User: The target is the SCA7 domain of human Ataxin-7-like protein 2: RKMARKECDLNRQCGVINPETKKICTRLLTCKIHSVHQRREVQGRAKDFDVLVAELKANSRKGESPKE

The starting design is a 93-residue minibinder: PPPSHAELERMWEKLEDRALEYAREKAAEYRKKGRVTYDDVEDFLKEFVEYIKGDPELYAAVLAIAAHNGEESEAAVFLDEELVQKLLDILNQ

The two are predicted to dock like this:
């Protein structure tokens, strides 16, 4: 038994709905296909889009702290 | 006229494929300095942008996406987290 986890995480993902296919975009918040305006208008995010982008980028940089 | 959604997808796919190909060619050089970091990927992307200026179609795609997204630099066009992770994986092989 397996659950399909197809839902979009609006705090990490683009979330813009493609008007032609009606599919939600599952690229990350830094999606280059949808404009900043489109991505800012997505409803259901826990914080402002710009804050979430900054957090995503900051977390990526924290991951490069070498502690092996 | 502004590019359509389909044109943007095509432009992005070409740019992504070319960046990944360039990264495979450069991986050995980057690995010689040790673990490749996010800062190294940013340096790689600056070099990649200079490299693709010799290809008018690809460079036009960079400019179009930069304008579409309001990017601060041409290298910033490539700071898509999905692409960055792929580049890190390749450059660290």
């Amino acid at each position: 038994r397996k659950m399909a986890r197809k839902e979009c995480d609006l705090n990490r993902q683009c979330g813009v709905i493609n008007p032609e296919t009606k599919k939600i975009c599952t690229r990350l918040l830094t999606c280059k296909i949808h404009s900043v305006h489109q991505r800012r208008e997505v409803q259901g995010r826990a914080k402002d889009f710009d804050v979430l982008v900054a957090e995503l980028k900051a977390n990526s940089r924290k991951g490069e702290s070498p502690k092996e | 006229p502004p590019p359509s959604h389909a044109e943007l997808e095509r432009m992005w796919e070409k740019l992504e494929d070319r960046a990944l190909e360039y990264a495979r060619e450069k991986a050995a050089e980057y690995r010689k300095k040790g673990r490749v970091t996010y800062d190294d990927v940013e340096d790689f992307l600056k070099e990649f942008v200079e490299y693709i200026k010799g290809d008018p179609e690809l460079y036009a795609a960079v400019l179009a996406i930069a304008a579409h997204n309001g990017e601060e630099s041409e290298a910033a066009v490539f700071l898509d987290e999905e692409l960055v992770q792929k580049l890190l994986d390749i450059l660290n092989q």

How does it sit?

Reply: Binder H5, E9 and W12 rest against the target loop carrying R27, K32, I33 and H34. Binder H68 and N69 hydrogen-bond to that loop's backbone, and E81 lies among target L28, T30, L56 and S60. Binder E71 pairs with target K32, E82 with target R27, and D39 and E42 with target R61, which binder Y38 also touches. All structures and binding outcomes here are computational estimates, not measurements.

User: The first trial edits the binder: H to S at position 5, V to I at 77 and Q to N at 93. H5 contacts target I33 and H34, V77 grazes target K32, and Q93 is free. Is this tolerated without loss of affinity?

Reply: Probably not, by the prediction, so the start remains the incumbent. S5 only brushes the target, perhaps being too short to replace histidine's packing and hydrogen bond.

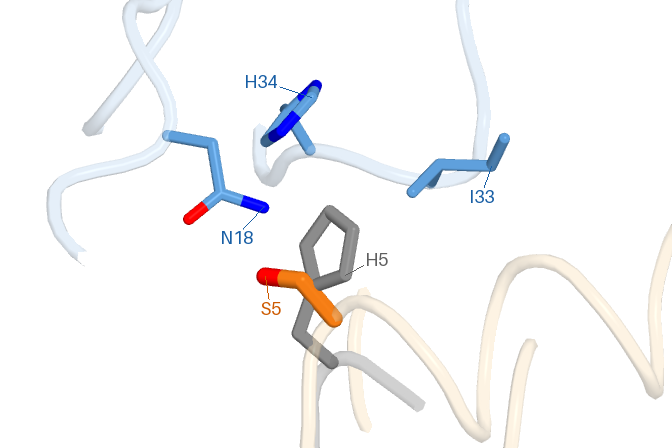
H to S at position 5, old side chain gray and new orange, with target N18, I33 and H34 in blue. Dashes in these pictures mark polar contacts in a single prediction; the discussion ignores those that don't recur across predictions.

User: Does E to W at position 71, replacing target K32's salt-bridge partner, improve recognition?

Reply: No, predicted recognition is far worse, and no reliable pose emerges. A bulky, neutral ring presumably cannot stand in for the charge pair.

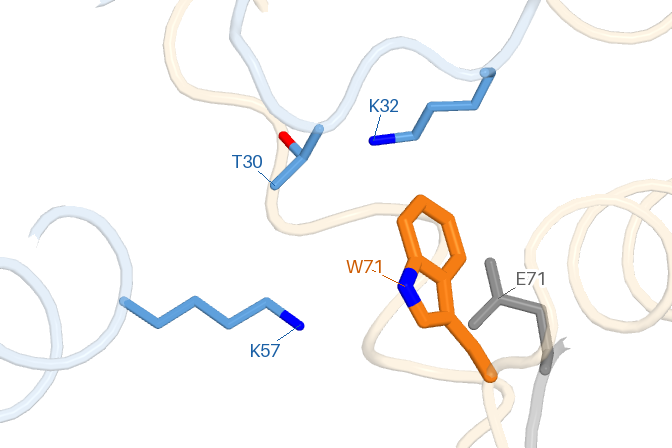
E to W at position 71, with target T30, K32 and K57.

User: Categorise D to E at position 39, H to R at 68 and V to I at 77. The old residues respectively pair with target R61, bond to the I33 and S35 backbone, and graze K32.

Reply: Slightly affinity-reducing, as modelled. E39 loses the salt bridge, while R68 keeps the bond to target I33 and adds one to Q38, which may cushion the loss.

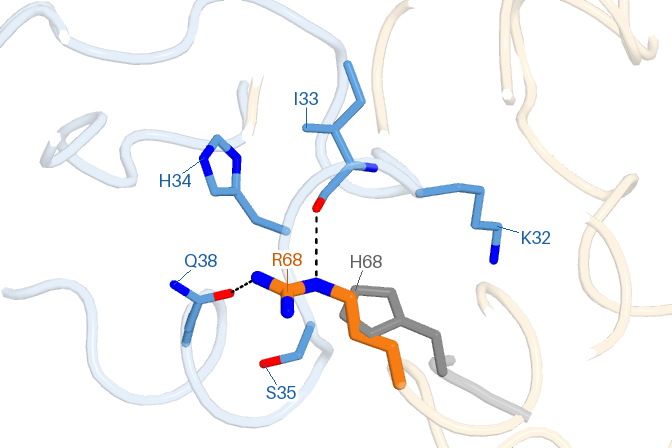
H to R at position 68, with target I33, S35 and Q38.

User: Gain, loss or no change from P to G at position 1, K to Y at 46 and L to D at 79? Only L79 reaches the target, skimming T30 and K32.

Reply: A predicted gain, making this the incumbent. D79 forms a salt bridge with target K57, and binder E81 takes over target R61 from D39 and E42. An acid between target lysines is a plausible cause, though the edits come together.

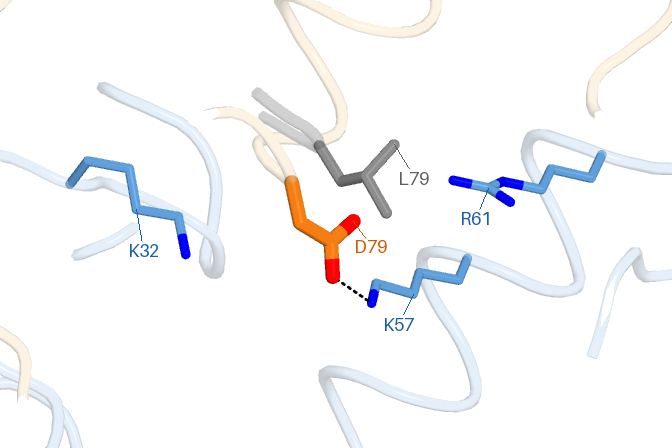
L to D at position 79, with target K32, K57 and R61.

User: Are D to Y at position 39, H to S at 68 and V to W at 77 tolerated? D39 is now free, H68 holds the target backbone, and V77 brushes target K32.

Reply: No, computed affinity falls sharply. Y39 and W77 find contacts, but S68 loses the backbone bonds and binder H5 releases target I33. A looser hold on that loop may be responsible.

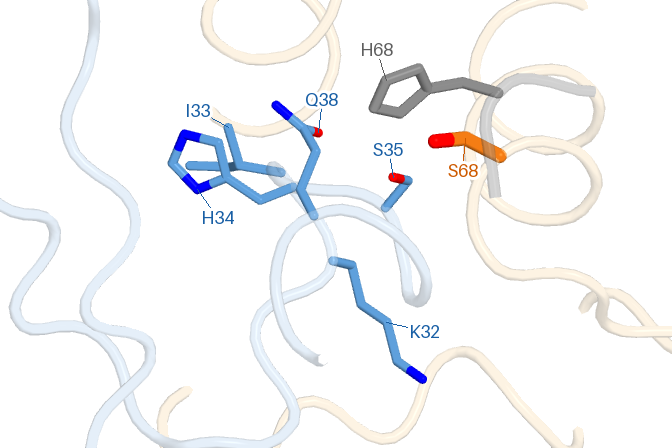
H to S at position 68, with target I33, H34 and S35.

User: Does recognition improve with H to Y at position 5, Y to E at 38 and D to E at 79? H5 contacts target N18, I33 and H34; Y38, target S60, R61 and E64; and D79, target K57.

Reply: No, predicted recognition worsens greatly, with no dependable placement. Disturbing three contact sites together may be too much.

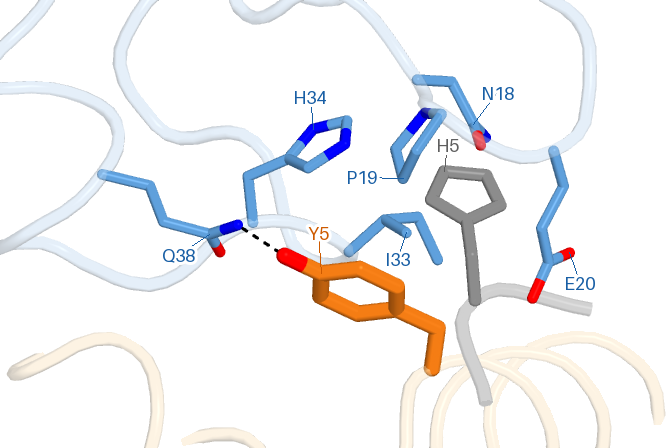
H to Y at position 5, with target N18, I33 and H34.

User: Categorise E to K at position 13, E to Q at 71 and E to V at 82. These respectively pair with target R27, pair with K32 and lean on L28.

Reply: Affinity-reducing in the prediction. V82 still meets target L28, but both salt bridges disappear, suggesting that this basic patch needs acidic partners.

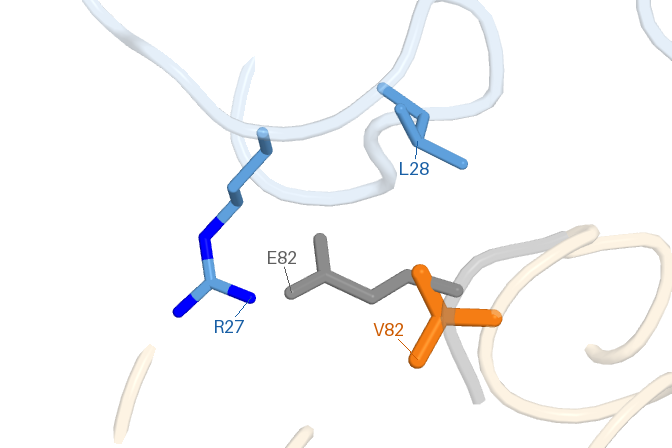
E to V at position 82, with target R27 and L28.

User: Gain, loss or no change from D to Y at position 39, N to D at 69 and E to D at 81? D39 is free, N69 bonds to target K32's backbone, and E81 contacts target T30, K57, S60 and R61.

Reply: A large predicted loss, without a trustworthy pose. Aspartate lacks asparagine's hydrogen-bond donor and glutamate's reach, and either could matter.

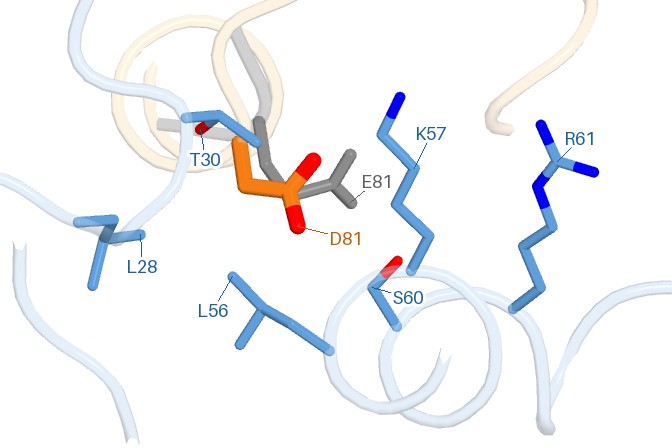
E to D at position 81, with target T30, S60 and R61.

User: Are E to M at position 25, D to E at 79 and V to I at 84 tolerated? E25 is free, D79 pairs with target K57, and V84 grazes target R61.

Reply: Yes, and predicted affinity even improves, giving a new incumbent. E79 loses the salt bridge, M25 stays free and I84 still only grazes. Binder R35 gains bonds to target E64, S65 and K67, but the edited residues' own contacts do not explain the result.

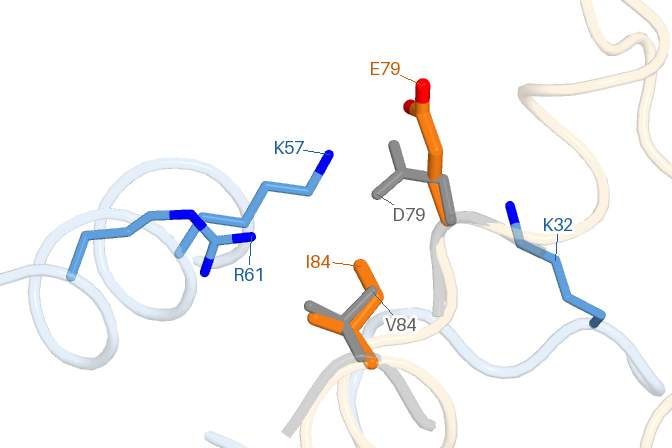
D to E at position 79 and V to I at 84, with target K32, K57 and R61.

User: E79 only skims target T30, K32 and K57. Does E to D at position 79 improve recognition?

Reply: Yes, modelled recognition improves, and this becomes the incumbent. The bridge to target K57 returns, so the shorter acid seems better placed. The previous gain apparently came from M25, I84 or both.

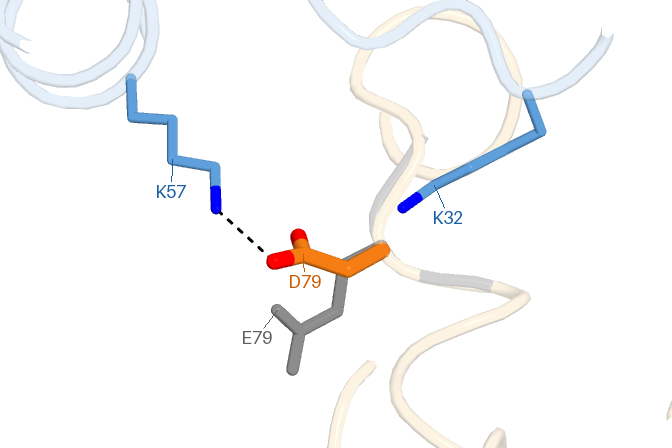
E to D at position 79, with target K32 and K57.

User: Categorise E to D at position 71, which pairs with target K32.

Reply: About affinity-neutral, as computed, so the incumbent stays. D71 keeps the salt bridge, suggesting that charge matters more than length here.

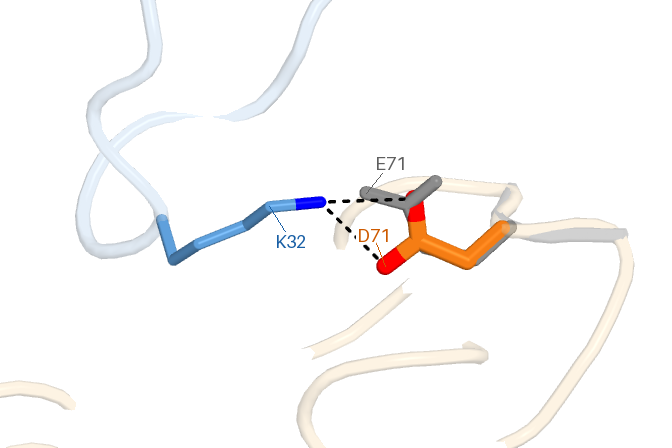
E to D at position 71, with target K32.

User: Gain, loss or no change from E to G at position 81? E81 nestles against target L28, T30 and L56, bonds to S60 and pairs with R61.

Reply: A large predicted loss. G81 retains only the backbone bond to target T30. Binder D39 and E42 regain target R61, but apparently cannot replace a side chain that spans the target's loop and helix.

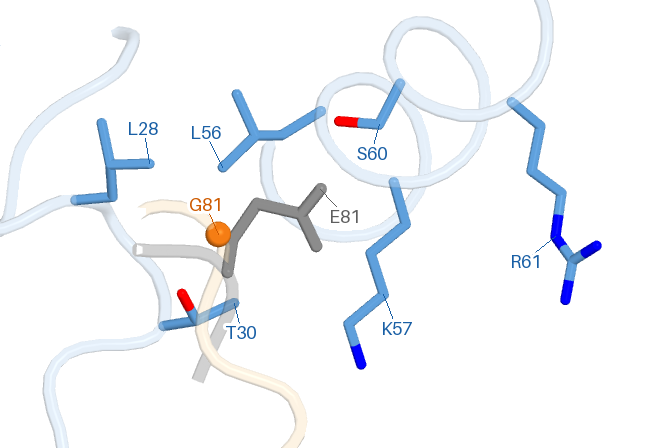
E to G at position 81, with target L28, T30, L56, S60 and R61.

User: Are A to E at position 67, D to L at 79 and D to E at 89 tolerated? Only D79 has a steady partner, target K57.

Reply: No, expected affinity drops steeply. E67 and E89 remain unengaged, and L79 merely brushes target T30 and K32, making the missing salt bridge the likeliest cause.

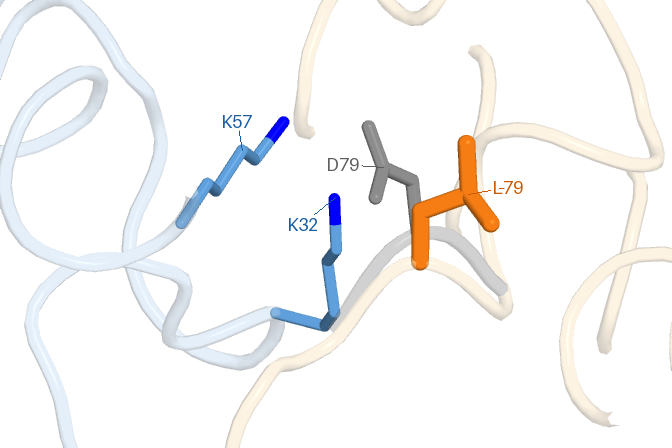
D to L at position 79, with target K32 and K57.

User: Binder T37 rests against target E64 and K67. Does T to L at position 37 improve recognition?

Reply: No, predicted recognition worsens. L37 touches the same residues, but binder R35 and Y38 lose bonds to the target backbone. The larger, nonpolar side chain may displace its neighbours.

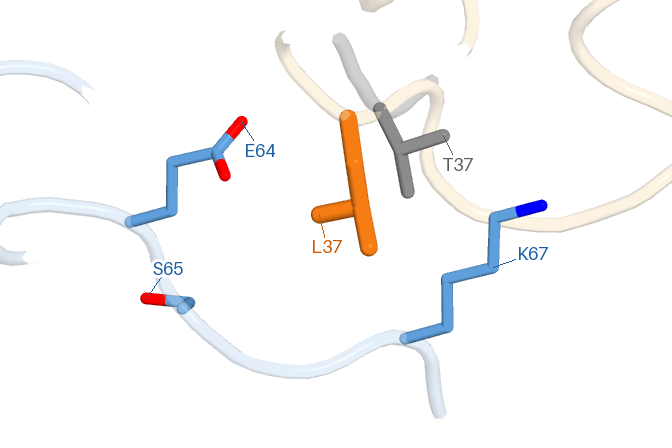
T to L at position 37, with target E64, S65 and K67.

User: Categorise H to Q at position 5, Y to R at 38 and D to A at 79. H5 contacts target N18, I33 and H34, Y38 lies along target S60, R61 and E64, and D79 pairs with target K57.

Reply: Strongly affinity-reducing, by the prediction. Q5 preserves histidine's contacts, but A79 loses its bridge, R38 puts positive charge beside target R61, and binder E81 loses its bridge to that arginine. Poorer charge matching is the likely reason.

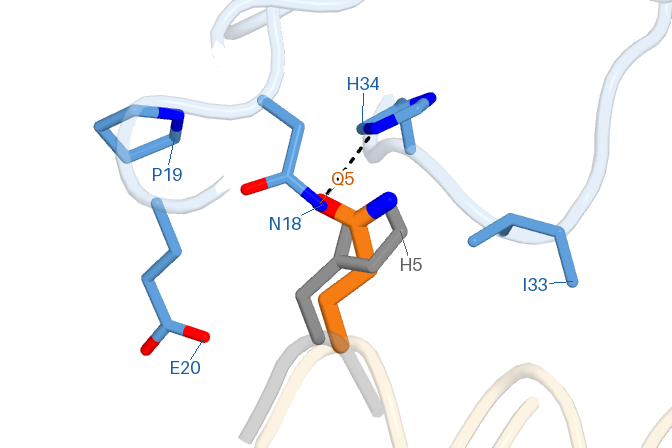
H to Q at position 5, with target N18, I33 and H34.

User: Gain, loss or no change from E to D at position 13, I to L at 65 and A to E at 67? Only I65 now reaches the target, grazing K32.

Reply: Essentially no predicted change, so the incumbent stands. L65 grazes likewise and the others stay free, probably leaving the interface undisturbed.

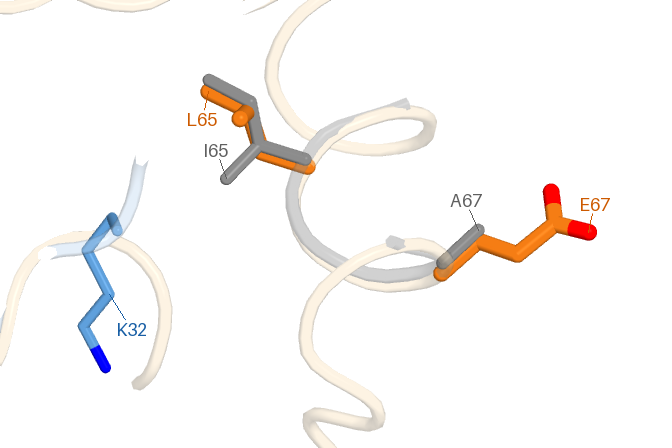
I to L at position 65 and A to E at 67, with target K32.

User: Which design is best overall, and what does this target want?

Reply: The incumbent, carrying G1, M25, Y46, D79 and I84, is predicted to bind far better than the start: GPPSHAELERMWEKLEDRALEYARMKAAEYRKKGRVTYDDVEDFLYEFVEYIKGDPELYAAVLAIAAHNGEESEAAVFDDEELIQKLLDILNQ

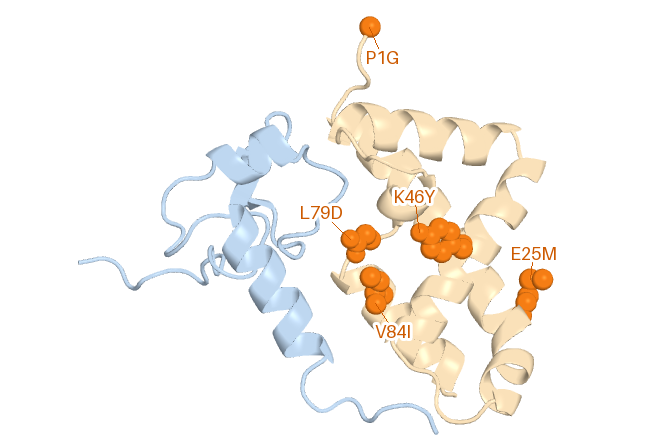
The final complex, target pale blue and binder pale orange, with side chains that differ from the start as orange spheres.

Reply: The predictions favor well-placed acids facing the target's basic residues: glutamate at 81 to pack and reach target S60 and R61, aspartate at 79 for target K57, and either acid at 71 for target K32. Binder D80 and E82 also pair with target R27. At binder position 37, threonine is preferred to leucine.

Less certainly, since the evidence comes from combined edits, they favor keeping binder H5 and Y38 for packing and hydrogen bonds, and H68 and N69 for holding the target's loop backbone. They argue against stripping the side chain at 81, neutralising 71 or 79, shrinking 5 or 68 to serine, and placing positive charge beside target R61.